Mutating a nanobody against a DUF4377 domain protein

The target is a DUF4377 domain-containing protein from Seonamhaeicola: MKALYLIVLFFGIVSNNNADQNTETVKAIFDFHDDGTFYFIDSADENETYTFLKADENAFKTYDLTDSKYEGKVFNITYRVETEKDDFDEDYDVWIIIKLDMVK

The starting nanobody, numbered sequentially like the target, is: QVQLQESGGGLVQAGGSLRLSCATSTHISRFETMAWFRQAPGKEREFVAVLRLPRDRTDYANSVKNRFTISRDNAKNTVYLQMNSLKPEDTAVYYCAASRPGRSSTNPDYYDNWGQGTQVTVSS

Predicted structure:
Amino acid sequence: MKALYLIVLFFGIVSNNNADQNTETVKAIFDFHDDGTFYFIDSADENETYTFLKADENAFKTYDLTDSKYEGKVFNITYRVETEKDDFDEDYDVWIIIKLDMVK
Amino acid sequence: QVQLQESGGGLVQAGGSLRLSCATSTHISRFETMAWFRQAPGKEREFVAVLRLPRDRTDYANSVKNRFTISRDNAKNTVYLQMNSLKPEDTAVYYCAASRPGRSSTNPDYYDNWGQGTQVTVSS
């Protein structure tokens, strides 16, 4: 019996046709920040999480998520995904925060 | 390219224990989420357990809660599934899966790295 191989190509980006950038928005609870990485839990499904390795220069203009006071707050997070090469010359996705809107 | 390799499957009597191992070809810290899934003949692949880095938060399917434990050993680049109090309904092929930072879920569609699977058979 041959072993079952699953090659899962994960690509959850909704394309924007305006020639600017592919962006998506999710509603999620800010969990914590660690060493430049920002961790969130989906607001409707605690089994779903979002991890952002980067943020744009102005993403934290209103809400600086390096401040732990925002832990537990709900945001609408606008983000993009870029493909980068790791230290092993393999492609991986980098999730990047563009904009944060707190849900009050 | 990253490879995941399961081992430790086999035949065991009901009430017994097995420990599955998932060796990675790279450092575990390269991933955010490590998980185990299983698939019985004629059924869809189902979630078993998840380990979320860096804080090692874990969660389990209700059918295995308090019987199975997911853990890791960074020095060996290995994730484990300790399976205790095994039941015939635990019979399945068990798959290790891993996800890079981004989106994580109990839905198998969101995992981009998979092992080949290891058979666990629990006899009555």

Every structure and effect described here comes from computational prediction, not measurement.

Round 1. What happens when the nanobody's glutamate 32 goes to asparagine, proline 54 to alanine, serine 99 to arginine and tyrosine 110 to glutamate?

Result: Predicted affinity is far lower, and the starting design remains the incumbent, our best so far. Glu32 in CDR1 hydrogen-bonded to target Thr51, while Pro54 in CDR2 rested against target Phe32 and Tyr39. The variant has no reliable placement, so no single mutation can be blamed.

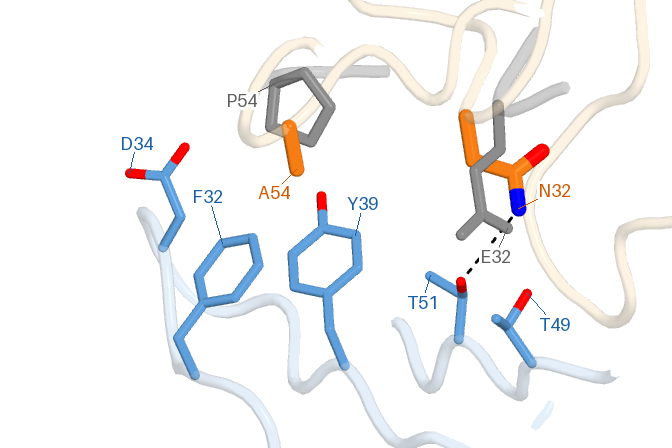
Proline 54 to alanine and glutamate 32 to asparagine near target Phe32, Tyr39 and Thr51, with old side chains gray, new ones orange and target residues blue. Throughout, dashed lines are the polar contacts of just the one model drawn; only those that persist from model to model count as bonds in the text.

Round 2. How about arginine 52 to tyrosine with glycine 102 to serine?

Result: The modelled interface deteriorates sharply. Arg52 in CDR2 hydrogen-bonded to target Thr49 and the Asn47 backbone, and Gly102 in CDR3 paired backbone to backbone with target Thr51. Disturbing either could explain why the variant cannot be placed with confidence.

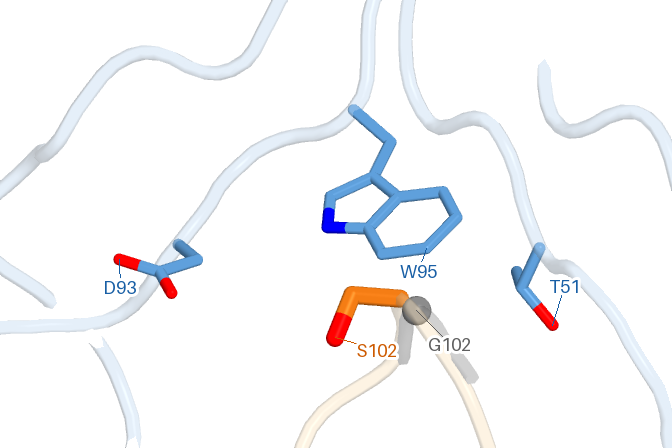
Glycine 102 to serine beside target Thr51, Asp93 and Trp95.

Round 3. What does serine 99 to alanine do alone?

Result: Predicted affinity is essentially unchanged, and the incumbent stays. Neither side chain at this CDR3 position engages the target consistently. The nanobody's Thr106 loses contact with target Asn47, at no evident cost.

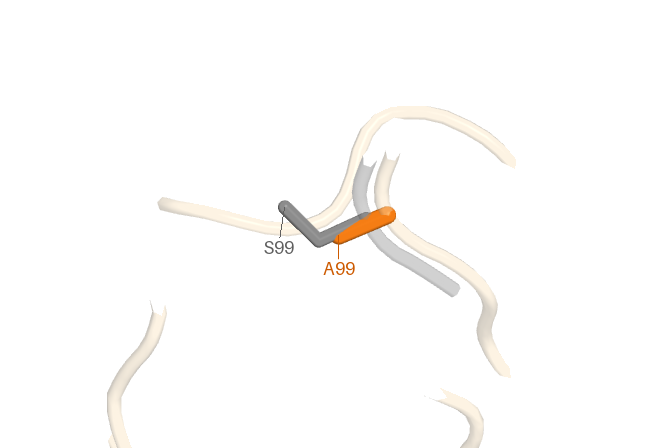
Serine 99 to alanine, with no target residue close enough to draw.

Round 4. What follows from proline 54 to arginine and glycine 102 to alanine?

Result: This variant is predicted to bind much worse, and its orientation is uncertain. A long, charged arginine may suit the target's aromatic Phe32 and Tyr39 less than proline's compact ring. Alanine may also strain the backbone where it met target Thr51.

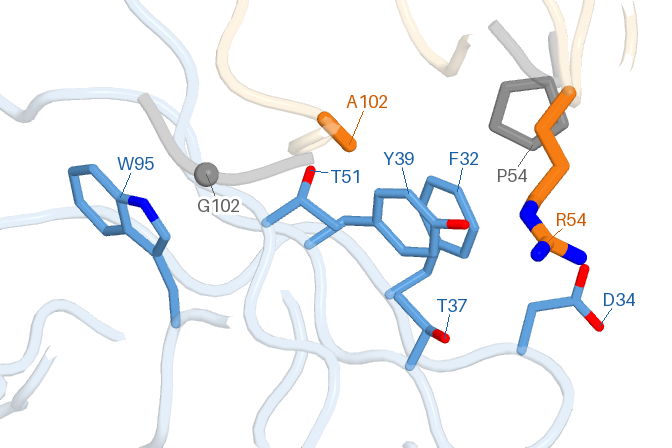
Proline 54 to arginine and glycine 102 to alanine, with target Phe32, Tyr39, Thr51 and Trp95.

Round 5. What if arginine 57 goes to leucine and arginine 103 to tryptophan?

Result: The pair is expected to reduce affinity greatly. Arg57 in CDR2 formed a salt bridge with target Asp31. Arg103 in CDR3 formed one with target Glu48 while lying against Tyr50 and Trp95. Neither replacement is charged, which may be why no dependable complex emerges.

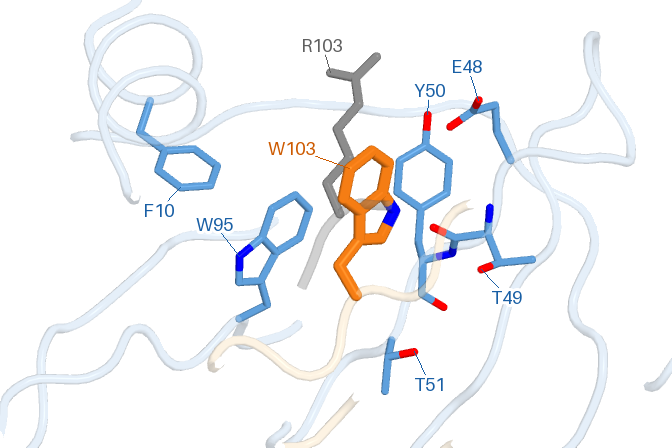
Arginine 103 to tryptophan among target Glu48, Tyr50 and Trp95.

Round 6. And arginine 103 to proline with aspartate 112 to glutamate?

Result: This is a far poorer predicted binder, without a settled position. Asp112 in CDR3 had no regular target partner, so suspicion falls on position 103. Proline lacks arginine's charge and reach, and restricts the backbone between residues that bond to the target.

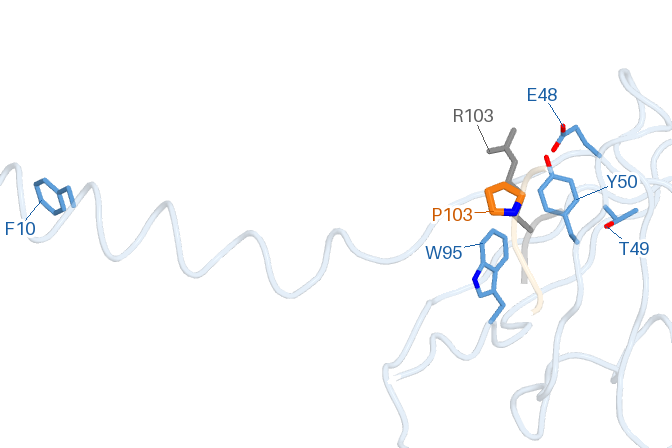
Arginine 103 to proline near target Glu48, Tyr50 and Trp95.

Round 7. What is the effect of threonine 106 to isoleucine?

Result: The modelled interface improves, making this the new incumbent. Both side chains at this CDR3 position lean against target Asn47. The larger, more hydrophobic isoleucine may cover that surface better, although it gains no new partner.

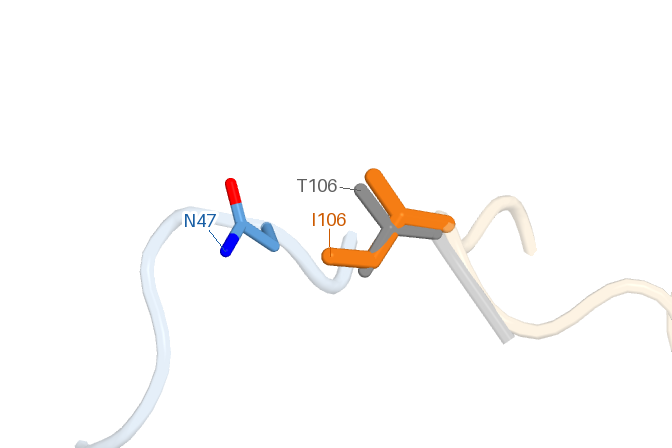
Threonine 106 to isoleucine beside target Asn47.

Round 8. What comes of arginine 30 to asparagine, proline 54 to glycine, aspartate 59 to serine and serine 105 to glutamine?

Result: Predicted affinity falls far below the incumbent's. Arg30 in CDR1 lay against target Phe88, Pro54 met the aromatic patch, Asp59 in CDR2 grazed target Asn47, and Ser105 in CDR3 hydrogen-bonded to target Glu48. With no trustworthy placement, their effects cannot be separated.

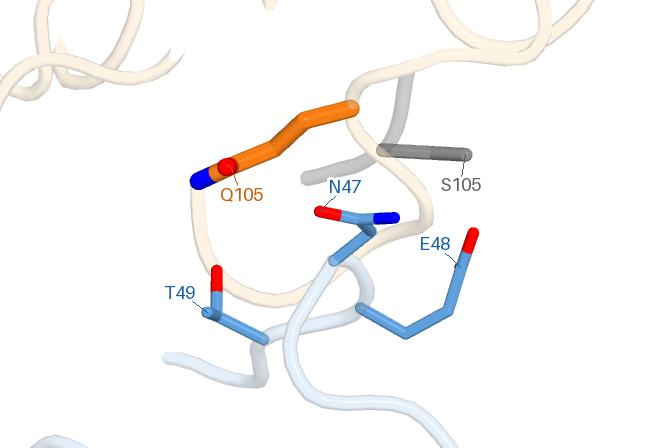
Serine 105 to glutamine, overlaid on the incumbent's pose, with target Asn47, Glu48 and Thr49.

Round 9. How do glutamate 32 to aspartate and isoleucine 106 to asparagine fare?

Result: The variant is predicted to bind better, and both mutations carry forward. The shorter Asp32 keeps the hydrogen bond and close fit with target Thr51, and Asn106 still meets target Asn47. Elsewhere, Arg30 gains a salt bridge to target Asp87, while Ser105 loses its bond to target Glu48. The new charge pair may help, but neither mutation can be credited alone.

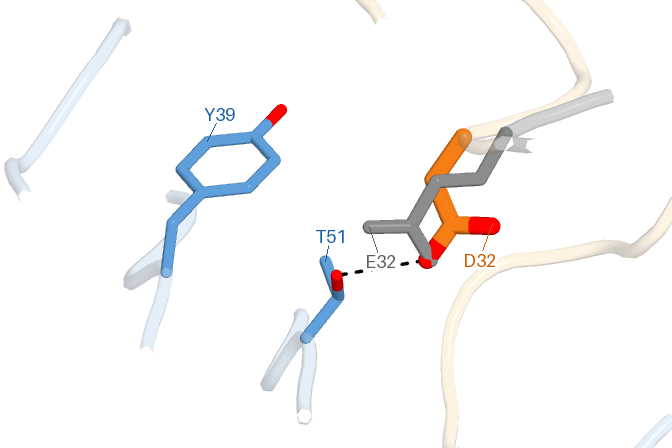
Glutamate 32 to aspartate near target Tyr39 and Thr51.

Round 10. What about arginine 57 to tyrosine?

Result: Predicted affinity is lower, so the incumbent stays. The salt bridge to target Asp31 disappears, tyrosine finds no lasting partner, and the nanobody's Asp32 sits less snugly against target Thr51. This single mutation suggests that the positive charge matters, in keeping with the leucine variant in round 5.

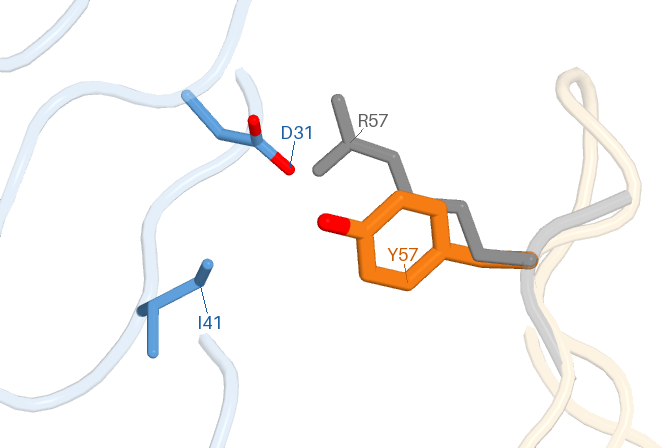
Arginine 57 to tyrosine near target Asp31 and Ile41.

Round 11. What happens in CDR3 with serine 99 to alanine, asparagine 106 to isoleucine, asparagine 107 to proline and aspartate 109 to glutamate?

Result: This is a better predicted binder, and it becomes the incumbent with all four mutations. Ala99 brushes target Lys2, Ile106 keeps the contact with target Asn47, and Glu109 gains a backbone hydrogen bond with target Met1. Arg103 now also nestles against target Glu48. Pro107 has no consistent target contact but might stiffen the loop.

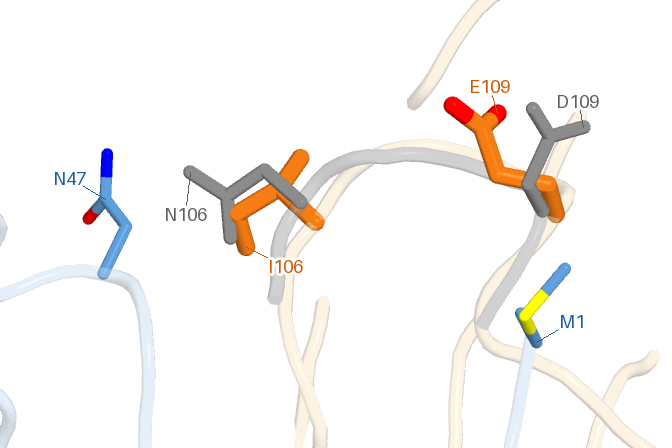
Asparagine 106 to isoleucine and aspartate 109 to glutamate, with target Asn47 and Met1.

Round 12. How does the nanobody respond to arginine 52 to lysine, glycine 102 to glutamate, arginine 103 to glycine and serine 105 to glycine?

Result: The modelled interface deteriorates severely, leaving no convincing arrangement. All four original residues engaged the target's stretch from Asn47 to Thr51. Lysine keeps Arg52's charge but offers fewer hydrogen-bonding options, and the new glycines remove side chains that met target Glu48. Any of the mutations could contribute.

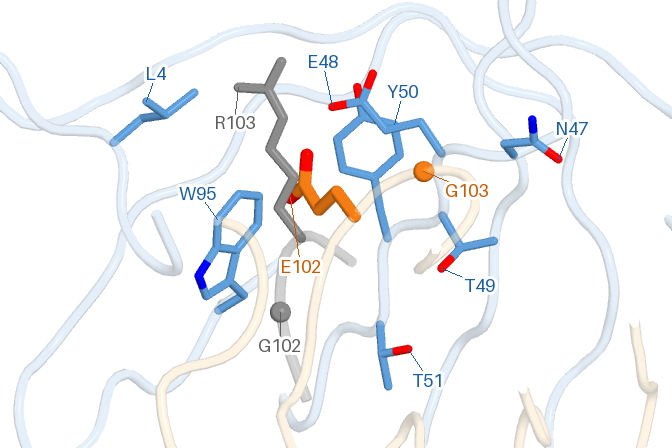
Arginine 103 to glycine and glycine 102 to glutamate, overlaid on the incumbent's pose, with target Glu48, Tyr50, Thr51 and Trp95.

Round 13. What if alanine 99 returns to serine and glutamate 109 to aspartate?

Result: The variant is predicted to bind about as well, and the incumbent is kept. The light touch on target Lys2 and the backbone bond to target Met1 both vanish, so they seem dispensable. That points to Ile106, Pro107 or both as the source of round 11's gain.

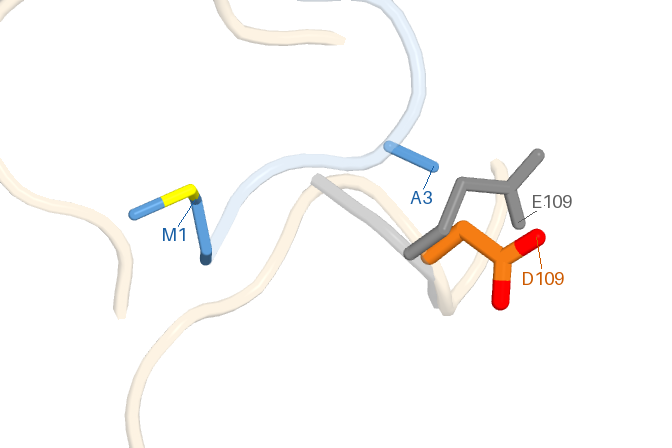
Glutamate 109 to aspartate near target Met1 and Ala3.

Round 14. What do serine 104 to histidine and tyrosine 110 to glutamate do in CDR3?

Result: They are expected to reduce affinity substantially. His104 retains the backbone bond to target Thr49, and Pro54 even gains contact with target Asp34. Glu110 loses tyrosine's glancing contacts with target Met1, Lys2 and Glu48. These changes hardly explain so large a drop, though histidine's bulk or repulsion between Glu110 and target Glu48 might contribute.

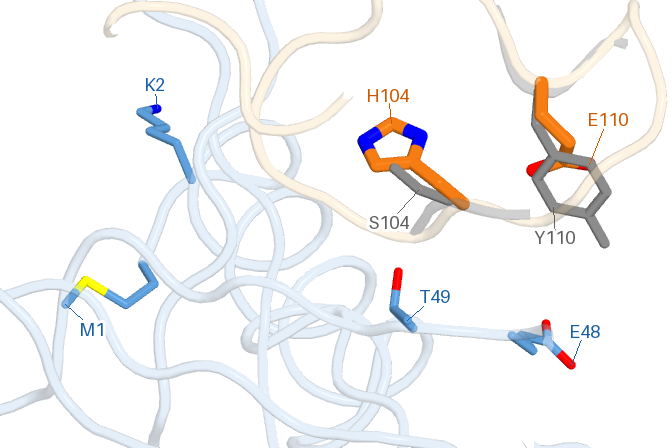
Serine 104 to histidine and tyrosine 110 to glutamate, with target Met1, Lys2, Glu48 and Thr49.

Round 15. How about aspartate 32 to tyrosine, glycine 102 to arginine, arginine 103 to phenylalanine and aspartate 112 to threonine?

Result: Predicted affinity is much lower, and the docking is unreliable. Bulky side chains replace Asp32 and Gly102, which both bonded to target Thr51. Phenylalanine cannot form Arg103's salt bridge with target Glu48, nor threonine the one Asp112 has by now made with target Lys2. Crowding and lost charges are both plausible causes.

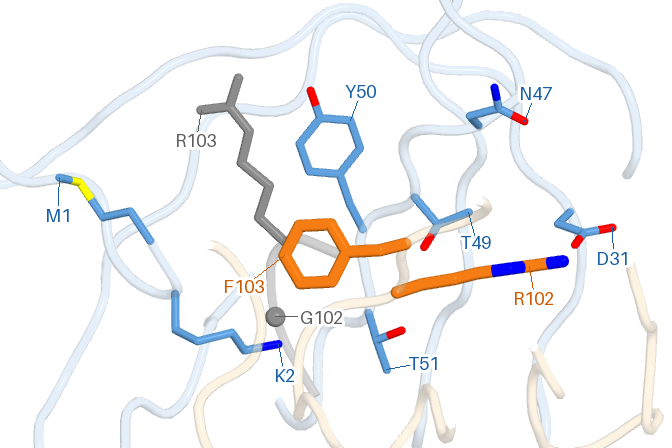
Arginine 103 to phenylalanine and glycine 102 to arginine, overlaid on the incumbent's pose, with target Thr49, Tyr50 and Thr51.

Round 16. What does glycine 102 to asparagine do by itself?

Result: The nanobody is predicted to bind far worse. Asn102 keeps the backbone bond to target Thr51 and adds contact with target Trp95, while the nanobody's Asp32 loses its close fit against that threonine. The site may have little room for a side chain, or need a backbone shape that glycine adopts most easily. Either would fit every other variant tried here.

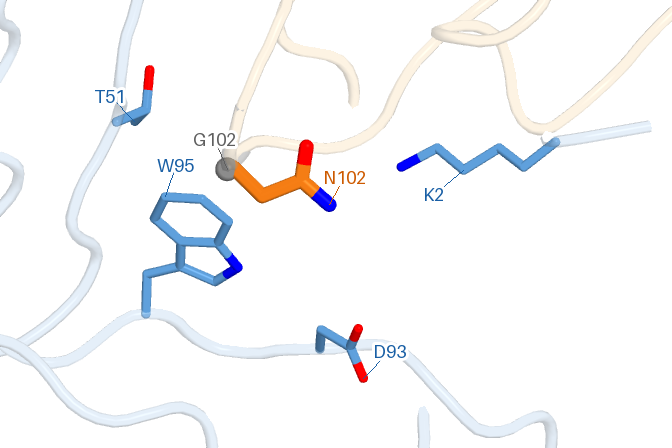
Glycine 102 to asparagine beside target Thr51, Asp93 and Trp95.

Round 17. What follows from arginine 55 to threonine and serine 105 to alanine?

Result: The modelled interface deteriorates greatly, and the nanobody's position becomes uncertain. Arg55 in CDR2 lay against target Phe32, which a short threonine may not reach. Ser105 hydrogen-bonded to the backbone of target Asn47 and touched Glu48, and alanine lacks its hydroxyl. Either loss could matter.

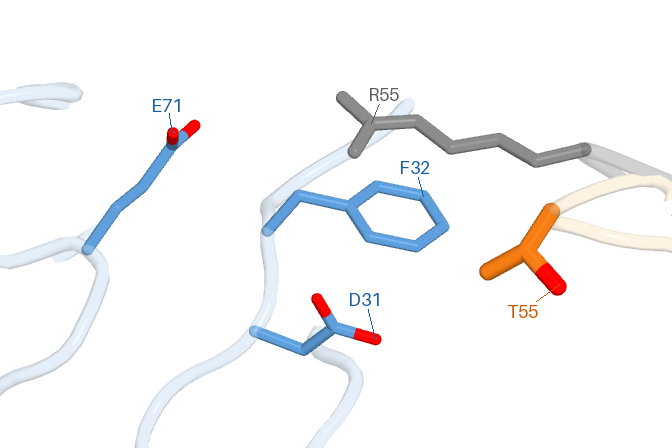
Arginine 55 to threonine, overlaid on the incumbent's pose, with target Asp31, Phe32 and Glu71.

Round 18. What comes of leucine 53 to isoleucine, serine 105 to glycine, tyrosine 110 to phenylalanine and aspartate 112 to histidine?

Result: This is a poorer predicted binder, and the incumbent stands. Ile53 in CDR2 loses a faint contact with target Tyr39. Gly105 gives up the bond to target Asn47, and His112 loses the salt bridge to target Lys2. Phe110 settles against target Glu48, but the lost polar contacts probably outweigh that.

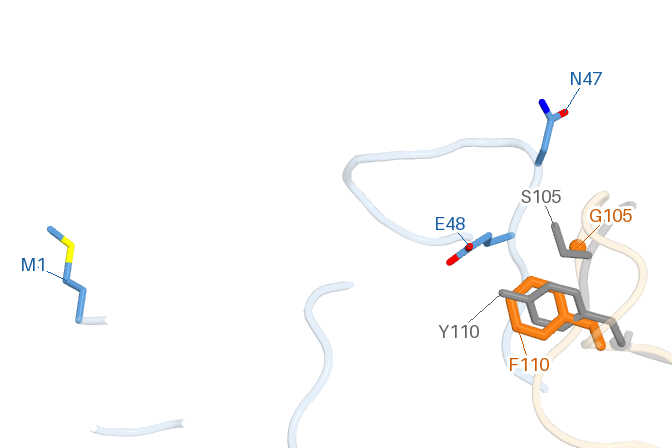
Serine 105 to glycine and tyrosine 110 to phenylalanine, with target Met1, Asn47 and Glu48.

The best design overall comes from round 11, carrying Asp32, Ala99, Ile106, Pro107 and Glu109. It is predicted to bind far better than the start, with a confidently modelled interface: QVQLQESGGGLVQAGGSLRLSCATSTHISRFDTMAWFRQAPGKEREFVAVLRLPRDRTDYANSVKNRFTISRDNAKNTVYLQMNSLKPEDTAVYYCAAARPGRSSIPPEYYDNWGQGTQVTVSS

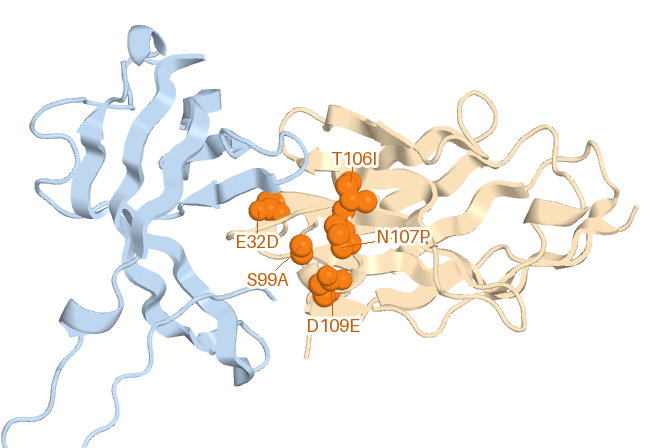
The final complex, with the target pale blue, the nanobody pale orange and side chains that differ from the start as orange spheres.

The predictions favor a CDR3 that runs along the target's strand, with Gly102 and Ser104 bonding backbone to backbone with target Thr51 and Thr49. Between them, Arg103 supplies both a charge for target Glu48 and a long side chain for Tyr50 and Trp95. Beside target Asn47, they favor a small hydrogen-bonding serine at 105 and isoleucine over threonine at 106, though asparagine also appears in an improved design.

Around this core, the best model pairs the nanobody's Arg30, Arg57 and Arg100 with target Asp87, Asp31 and Asp86, and its Asp112 with target Lys2. Asp32 and Arg52 hydrogen-bond to the target's strand, while Pro54 and Arg55 cover the aromatic patch around target Phe32. Serine or alanine at 99 and either acid at 109 appear acceptable.

The predictions argue most directly against adding a side chain at 102 or removing the charge at 57. Replacing Pro54, Arg103 or Ser105 also always accompanied lower predicted affinity, but only alongside other mutations, so those cautions are less certain.